# Substitutions in a minibinder against an ArsR/SmtB family transcription factor

The target is an ArsR/SmtB family transcription factor from Hyphomicrobiales.

Target sequence: MANETSPTPKQDVDGAVAIFTALADPARLRLLVHMARGEAAVSDLAVATGGRLTTVSARLRVLLSARLVARRRDGRSVLYRLADAHVLMLVSNALDHARETRRP

Starting binder sequence: SNADKRRLARLKRQLKNAKEQFKLNQRLLKKAKRLLKEEKAAKDGDPEEMEDLQIMIDIKKRVLKAPRKMIKELKREIKEAKKAV

All structures and binding effects here are model predictions, so experiments might show something different.

## 1. Binder positions 25 and 59

With leucine in place of Asn25 and histidine in place of Ile59, the binder is predicted to fall far short of the starting design. Asn25, on the binder's first helix, only grazes the target, whereas Ile59, on the second, rests against target Ala36 and Ser92. The variant cannot be placed reliably on the target. A polar ring may suit that spot poorly, though either substitution could be responsible.

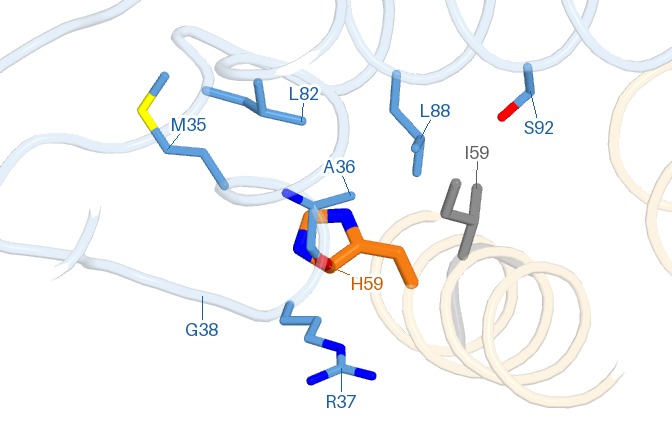
Histidine in place of Ile59 near target Ala36 and Ser92, with the old side chain gray, the new one orange and target residues blue. Dashes in these pictures mark polar contacts in a single prediction; only those that persist from model to model count as bonds in the text.

## 2. Binder positions 53 and 63

Isoleucine in place of Leu53, with asparagine in place of Val63, greatly weakens predicted binding. On the second helix, Leu53 lies against target Arg99, and Val63 against target Leu88 and Met89. No dependable bound structure emerges. Asparagine is the likelier cause, since it brings a polar amide to a hydrophobic patch.

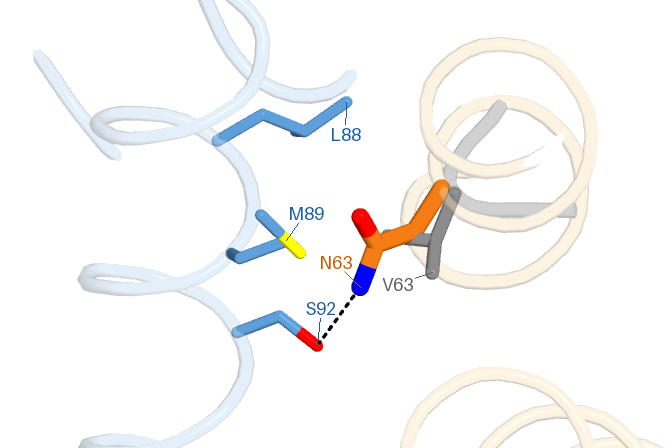
Asparagine in place of Val63, with target Leu88, Met89 and Ser92.

## 3. Binder positions 62 and 63

Glutamine in place of Arg62 and lysine in place of Val63 are expected to lower affinity sharply. Arg62, also on the second helix, hydrogen-bonds to the backbone of target Ala36 and lies along Ala36, Arg37 and Gly38. The variant's binding mode is uncertain. Glutamine has less reach than arginine, and lysine puts a charge where valine meets hydrophobic side chains, so both may contribute.

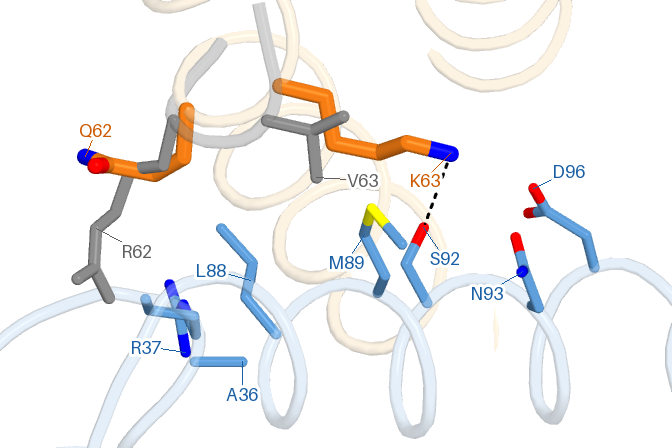
Glutamine in place of Arg62 and lysine in place of Val63, with target Ala36, Arg37, Leu88 and Met89.

## 4. Binder positions 35, 49 and 53

With glutamate in place of Leu35, tyrosine in place of Glu49 and tryptophan in place of Leu53, the binder's predicted hold loosens. First-helix position 35 makes no lasting contact either way, and Trp53 meets target Arg99 as leucine does. The clearest loss is on the second helix, where Glu49 forms salt bridges with target Arg99 and Arg102 and neutral tyrosine engages neither. That probably explains the decline.

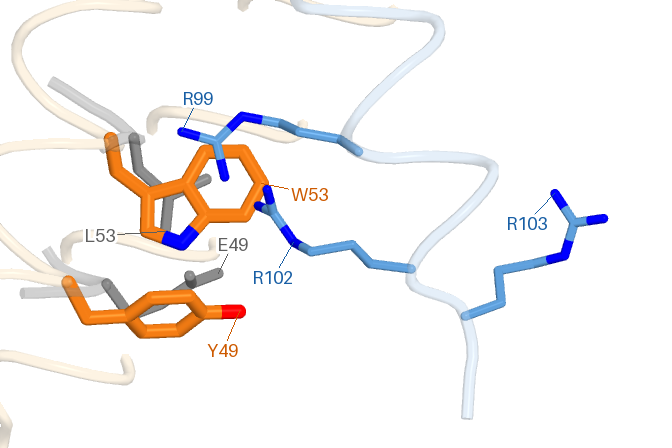
Tyrosine in place of Glu49 and tryptophan in place of Leu53, with target Arg99, Arg102 and Arg103.

## 5. Binder positions 60 and 62

With arginine in place of Lys60 and glutamate in place of Arg62, the modelled binder badly underperforms the best design so far. Lys60, on the second helix, hydrogen-bonds to target Ser92 and pairs with target Asp96. The variant has no trustworthy placement. Arginine at least keeps the charge at 60, whereas glutamate at 62 cannot donate a hydrogen bond to the target backbone, making it the stronger suspect.

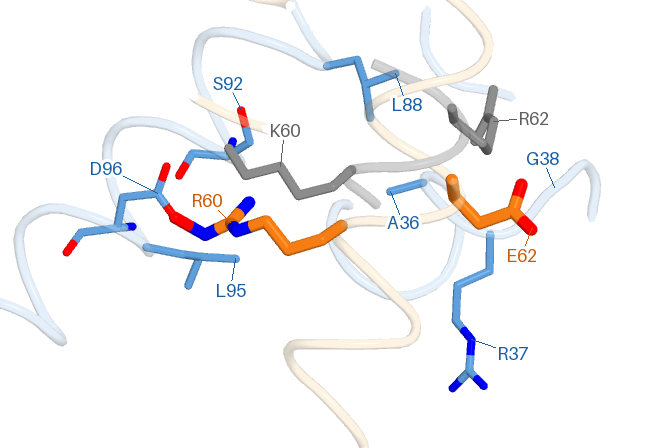
Arginine in place of Lys60 and glutamate in place of Arg62, with target Ala36, Arg37, Ser92 and Asp96.

## 6. Binder positions 59 and 60

Phenylalanine in place of Ile59, with threonine in place of Lys60, severely weakens computed binding. How this variant would sit is unresolved. The ring may be too bulky for the space by target Ala36 and Ser92, and short, neutral threonine cannot form a salt bridge with target Asp96. The starting design remains the best design so far.

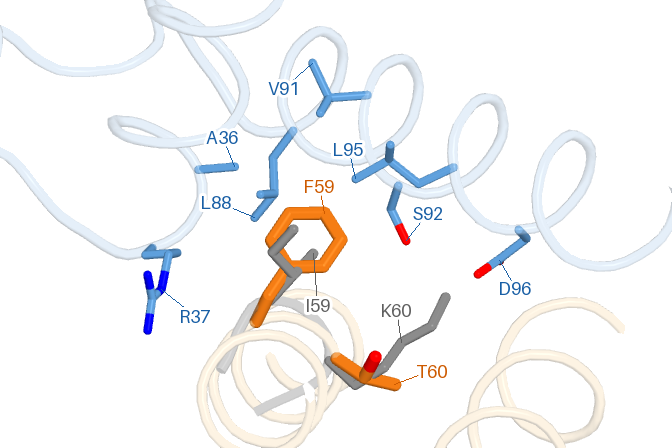
Phenylalanine in place of Ile59 and threonine in place of Lys60, laid onto the earlier design's pose near target Ala36, Ser92 and Asp96.

## 7. Binder positions 22 and 32

Histidine in place of Phe22 and phenylalanine in place of Ala32 are expected to raise affinity. Both sit on the first helix, and position 22 makes no stable contact before or after. Ala32 does not engage the target, but Phe32 reaches target Arg99, and aromatic rings are good partners for arginine. Binder Gln21 also gains a hydrogen bond to target Asn93. The new ring plausibly helps, though it is not tested alone, and both substitutions carry forward.

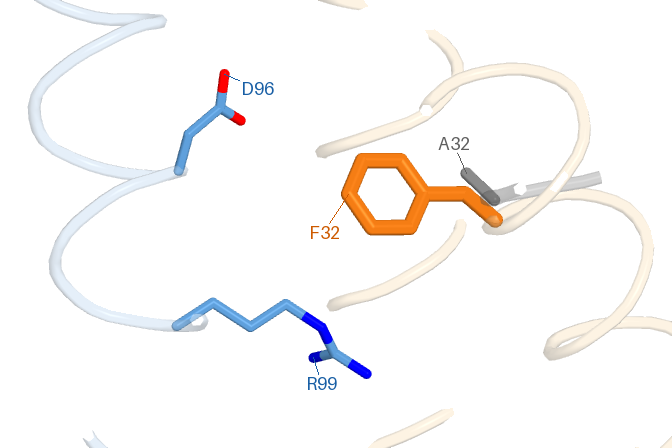
Phenylalanine in place of Ala32, with target Asp96 and Arg99.

## 8. Binder positions 5, 17 and 72

With arginine in place of Lys5, histidine in place of Asn17 and alanine in place of Lys72, the predicted hold is essentially unchanged. None of these helical positions engages the target before or after. The bond from binder Gln21 to target Asn93 disappears, as does the contact of binder Arg62 with target Gly38, suggesting that neither is essential. The substitutions are not kept.

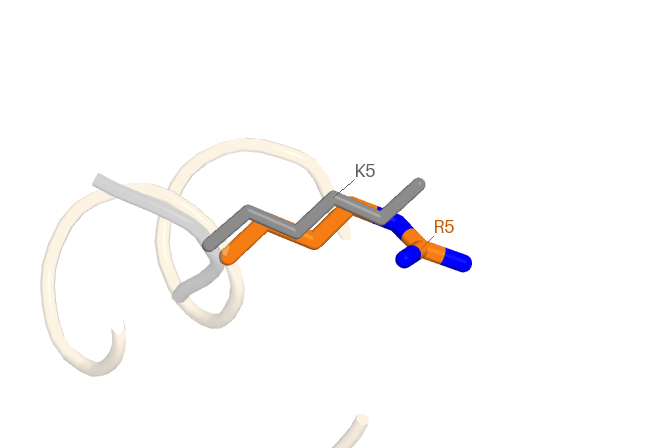
Arginine in place of Lys5, with no target residue close enough to draw.

## 9. Binder positions 6, 21 and 62

With tyrosine in place of Arg6, asparagine in place of Gln21 and aspartate in place of Arg62, the binder is predicted to trail the best design so far by a wide margin. On the first helix, position 6 stays out of contact and Asn21 loses the seemingly dispensable bond to target Asn93. Asp62 merely brushes target Ala36 and Leu88. The loss of arginine's long reach and backbone hydrogen bond probably matters most.

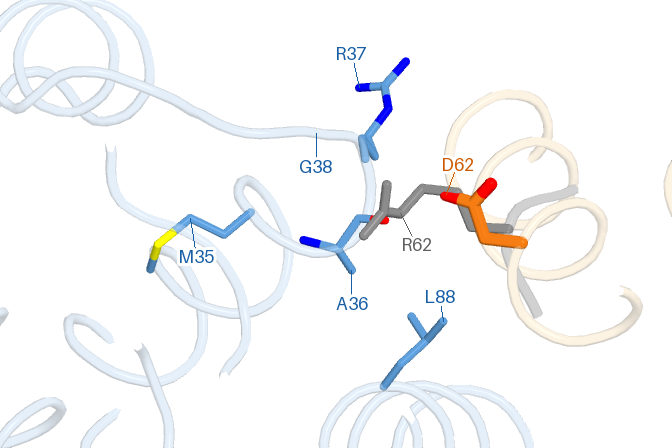
Aspartate in place of Arg62, with target Ala36, Arg37, Gly38 and Leu88.

## 10. Binder positions 43, 44 and 67

Alanine in place of Lys43, asparagine in place of Asp44 and tyrosine in place of Pro67 greatly improve predicted binding. Positions 43 and 44, in the loop between the helices, remain out of contact. Pro67 does not engage the target either, but Tyr67 settles against target Met89. Aromatic rings pair well with methionine, and removing proline may also steady the second helix, although the loop substitutions could share the credit.

The gain comes even though binder Gln21 loses its bond to target Asn93 and binder Arg62 no longer packs against target Ala36. All three substitutions join the best design so far.

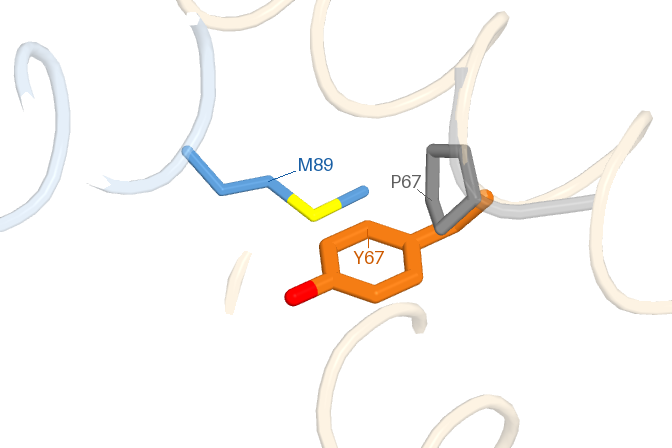
Tyrosine in place of Pro67, with target Met89.

## 11. Binder positions 32, 52 and 56

Glutamate in place of Phe32, glutamine in place of Asp52 and tyrosine in place of Met56 are expected to lower affinity. Glu32 forms a salt bridge with target Arg99 but sits near the like charge of target Asp96. On the second helix, Gln52 gives up a faint contact with Arg99, and Tyr56 touches target Leu95 and Arg99 where methionine touches Leu95 and Asp96.

The binder also loses the contacts of its Glu49, Leu53 and Lys60 with target Arg102, Arg99 and Ser92, respectively. Repulsion and added bulk may together unsettle this region.

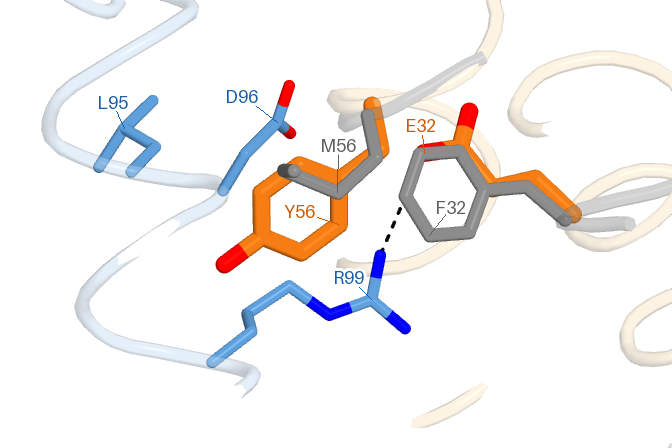
Glutamate in place of Phe32 and tyrosine in place of Met56, with target Leu95, Asp96 and Arg99.

## 12. Binder positions 35, 58 and 66

With tyrosine in place of Leu35, glutamate in place of Asp58 and tryptophan in place of Ala66, the modelled hold loosens drastically. Tyr35 reaches target Arg103, and on the second helix Glu58 preserves aspartate's salt bridge with target Arg37. Ala66 only skims target Ala85, Leu88 and Met89. Trp66 presses against Ala85 and Met89, while binder Met70 loses its own contact with Met89. The large ring may crowd this patch, but the contacts do not fully explain so large a drop.

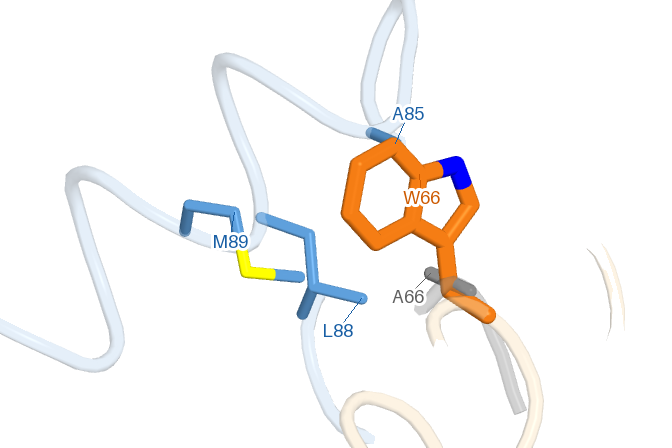
Tryptophan in place of Ala66, with target Ala85, Leu88 and Met89.

## 13. Binder positions 14, 48 and 84

With lysine in place of Gln14, aspartate in place of Glu48 and leucine in place of Ala84, the binder is predicted to roughly match the best design so far. Position 14 is on the first helix and the others on the second. Neither old nor new side chains engage the target, which fits the outcome, and none is adopted.

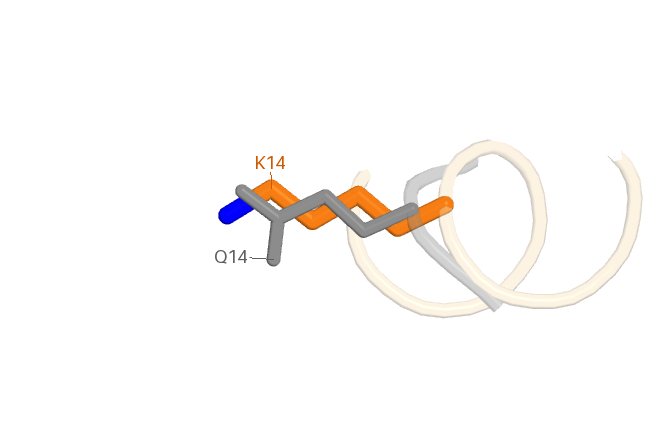
Lysine in place of Gln14, with no target residue within drawing range.

## 14. Binder positions 5 and 17

Arginine in place of Lys5, with histidine in place of Asn17, has no clear effect on predicted binding. As in variant 8, these first-helix positions stay out of contact, so exchanging their polar side chains probably matters little. The pair is left behind.

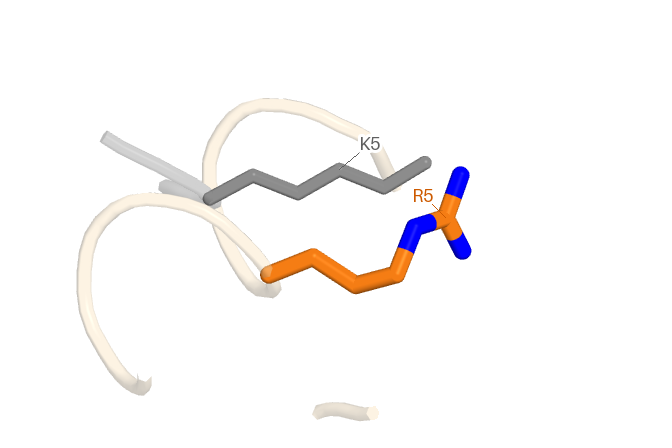
Arginine in place of Lys5, with no target residue near enough to show.

## 15. Binder positions 53 and 67

Phenylalanine in place of Leu53 and arginine in place of Tyr67 are expected to reduce affinity. Phe53 only grazes target Arg99, and binder Met56 loses touch with target Asp96. Arg67 still lies against target Met89, but a flexible, charged chain may cover methionine less well than a ring. Either substitution could account for the loss.

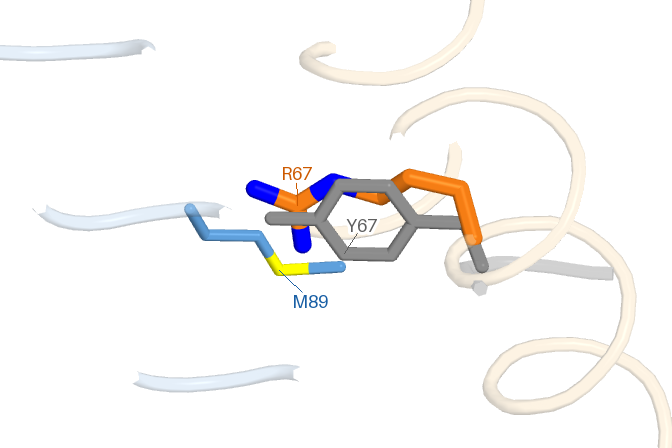
Arginine in place of Tyr67, with target Met89.

## 16. Binder positions 51 and 59

With leucine in place of Glu51 and phenylalanine in place of Ile59, the computed hold loosens greatly. Leucine removes a salt bridge from the second helix to target Arg37. Phe59 keeps isoleucine's partners and adds target Val33, Leu88, Val91 and Leu95, and binder Arg62 again packs against target Ala36. Yet binder Leu53 and Asp58 lose their packing against target Arg99 and Arg37, respectively. The ring may fit only by shifting the helix, so a longer list of contacts need not mean a better interface.

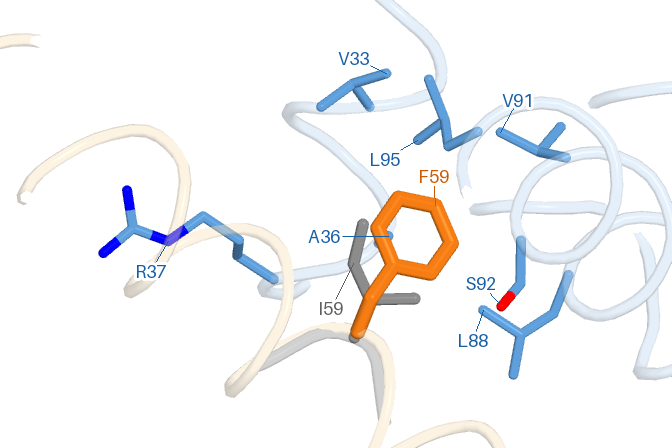
Phenylalanine in place of Ile59, with target Val33, Ala36, Leu88, Val91, Ser92 and Leu95.

## 17. Binder positions 32, 53 and 59

With leucine in place of Phe32, tyrosine in place of Leu53 and asparagine in place of Ile59, the binder is predicted to fall far behind the best design so far. No convincing complex emerges. Two substitutions alter the packing around target Arg99, and the third puts a polar amide by target Ala36 and Ser92. Polar and bulky replacements for Ile59 alike accompany large losses, suggesting a need for a compact hydrophobic side chain.

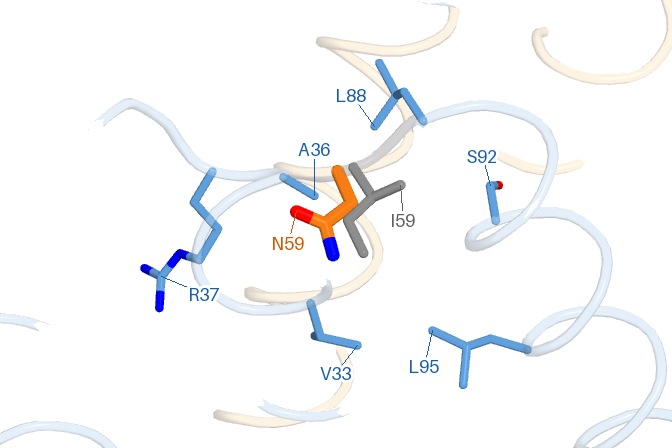
Asparagine in place of Ile59, with target Ala36, Leu88, Ser92 and Leu95.

## 18. Binder positions 35, 62 and 67

Glutamine in place of Leu35, tryptophan in place of Arg62 and phenylalanine in place of Tyr67 weaken predicted binding. Gln35, like leucine, is marginal to the interface. Trp62 still lies along target Arg37 and Gly38, but bonds to the backbone of Arg37 instead of Ala36. Phe67 keeps the contact with target Met89, while binder Met70 loses it. Tryptophan's length and hydrogen-bond donor may partly stand in for arginine, which would explain a milder loss than in the other variants at 62.

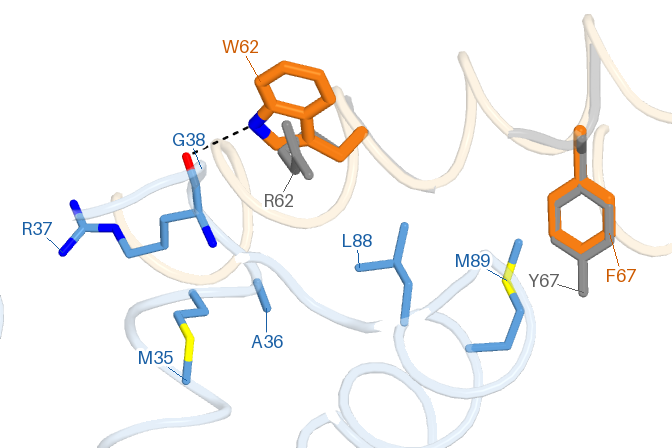
Tryptophan in place of Arg62 and phenylalanine in place of Tyr67, with target Ala36, Arg37, Gly38 and Met89.

## The resulting design and what the target favors

Variant 10 is the best overall, with a confidently modelled interface and far better predicted binding than the starting design. It carries His22, Phe32, Ala43, Asn44 and Tyr67.

Final binder sequence: SNADKRRLARLKRQLKNAKEQHKLNQRLLKKFKRLLKEEKAAANGDPEEMEDLQIMIDIKKRVLKAYRKMIKELKREIKEAKKAV

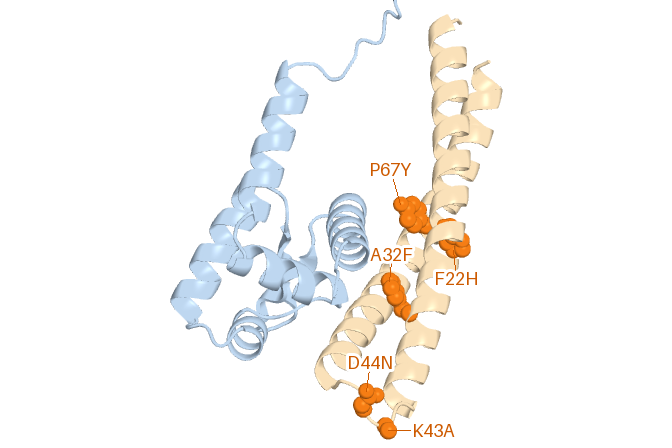
The whole final complex, with the target pale blue, the binder pale orange and side chains that differ from the start as orange spheres.

The predictions favor an interface carried mainly by the binder's second helix, though no substitution is tested alone. At its center they favor compact hydrophobic side chains: Ile59 against target Ala36 and Ser92, Val63 against Leu88, and Met56 against Leu95. Binder Tyr67 and Met70 cover target Met89, while binder Phe32 and Leu53 lie against target Arg99.

Around this core they favor complementary charges. Binder Glu49 pairs with target Arg99 and Arg102, and binder Glu51 and Asp58 pair with target Arg37, which binder Ile55 also touches. Binder Lys60 serves target Ser92 and Asp96, and binder Arg62 supplies a long hydrogen-bond donor for the backbone of target Ala36.

The predictions argue against polar residues at binder positions 59 and 63, large rings at 59 and possibly 56 and 66, shorter or acidic side chains at 62, a negative charge near target Asp96, and removing the acidic partners of the target's arginines.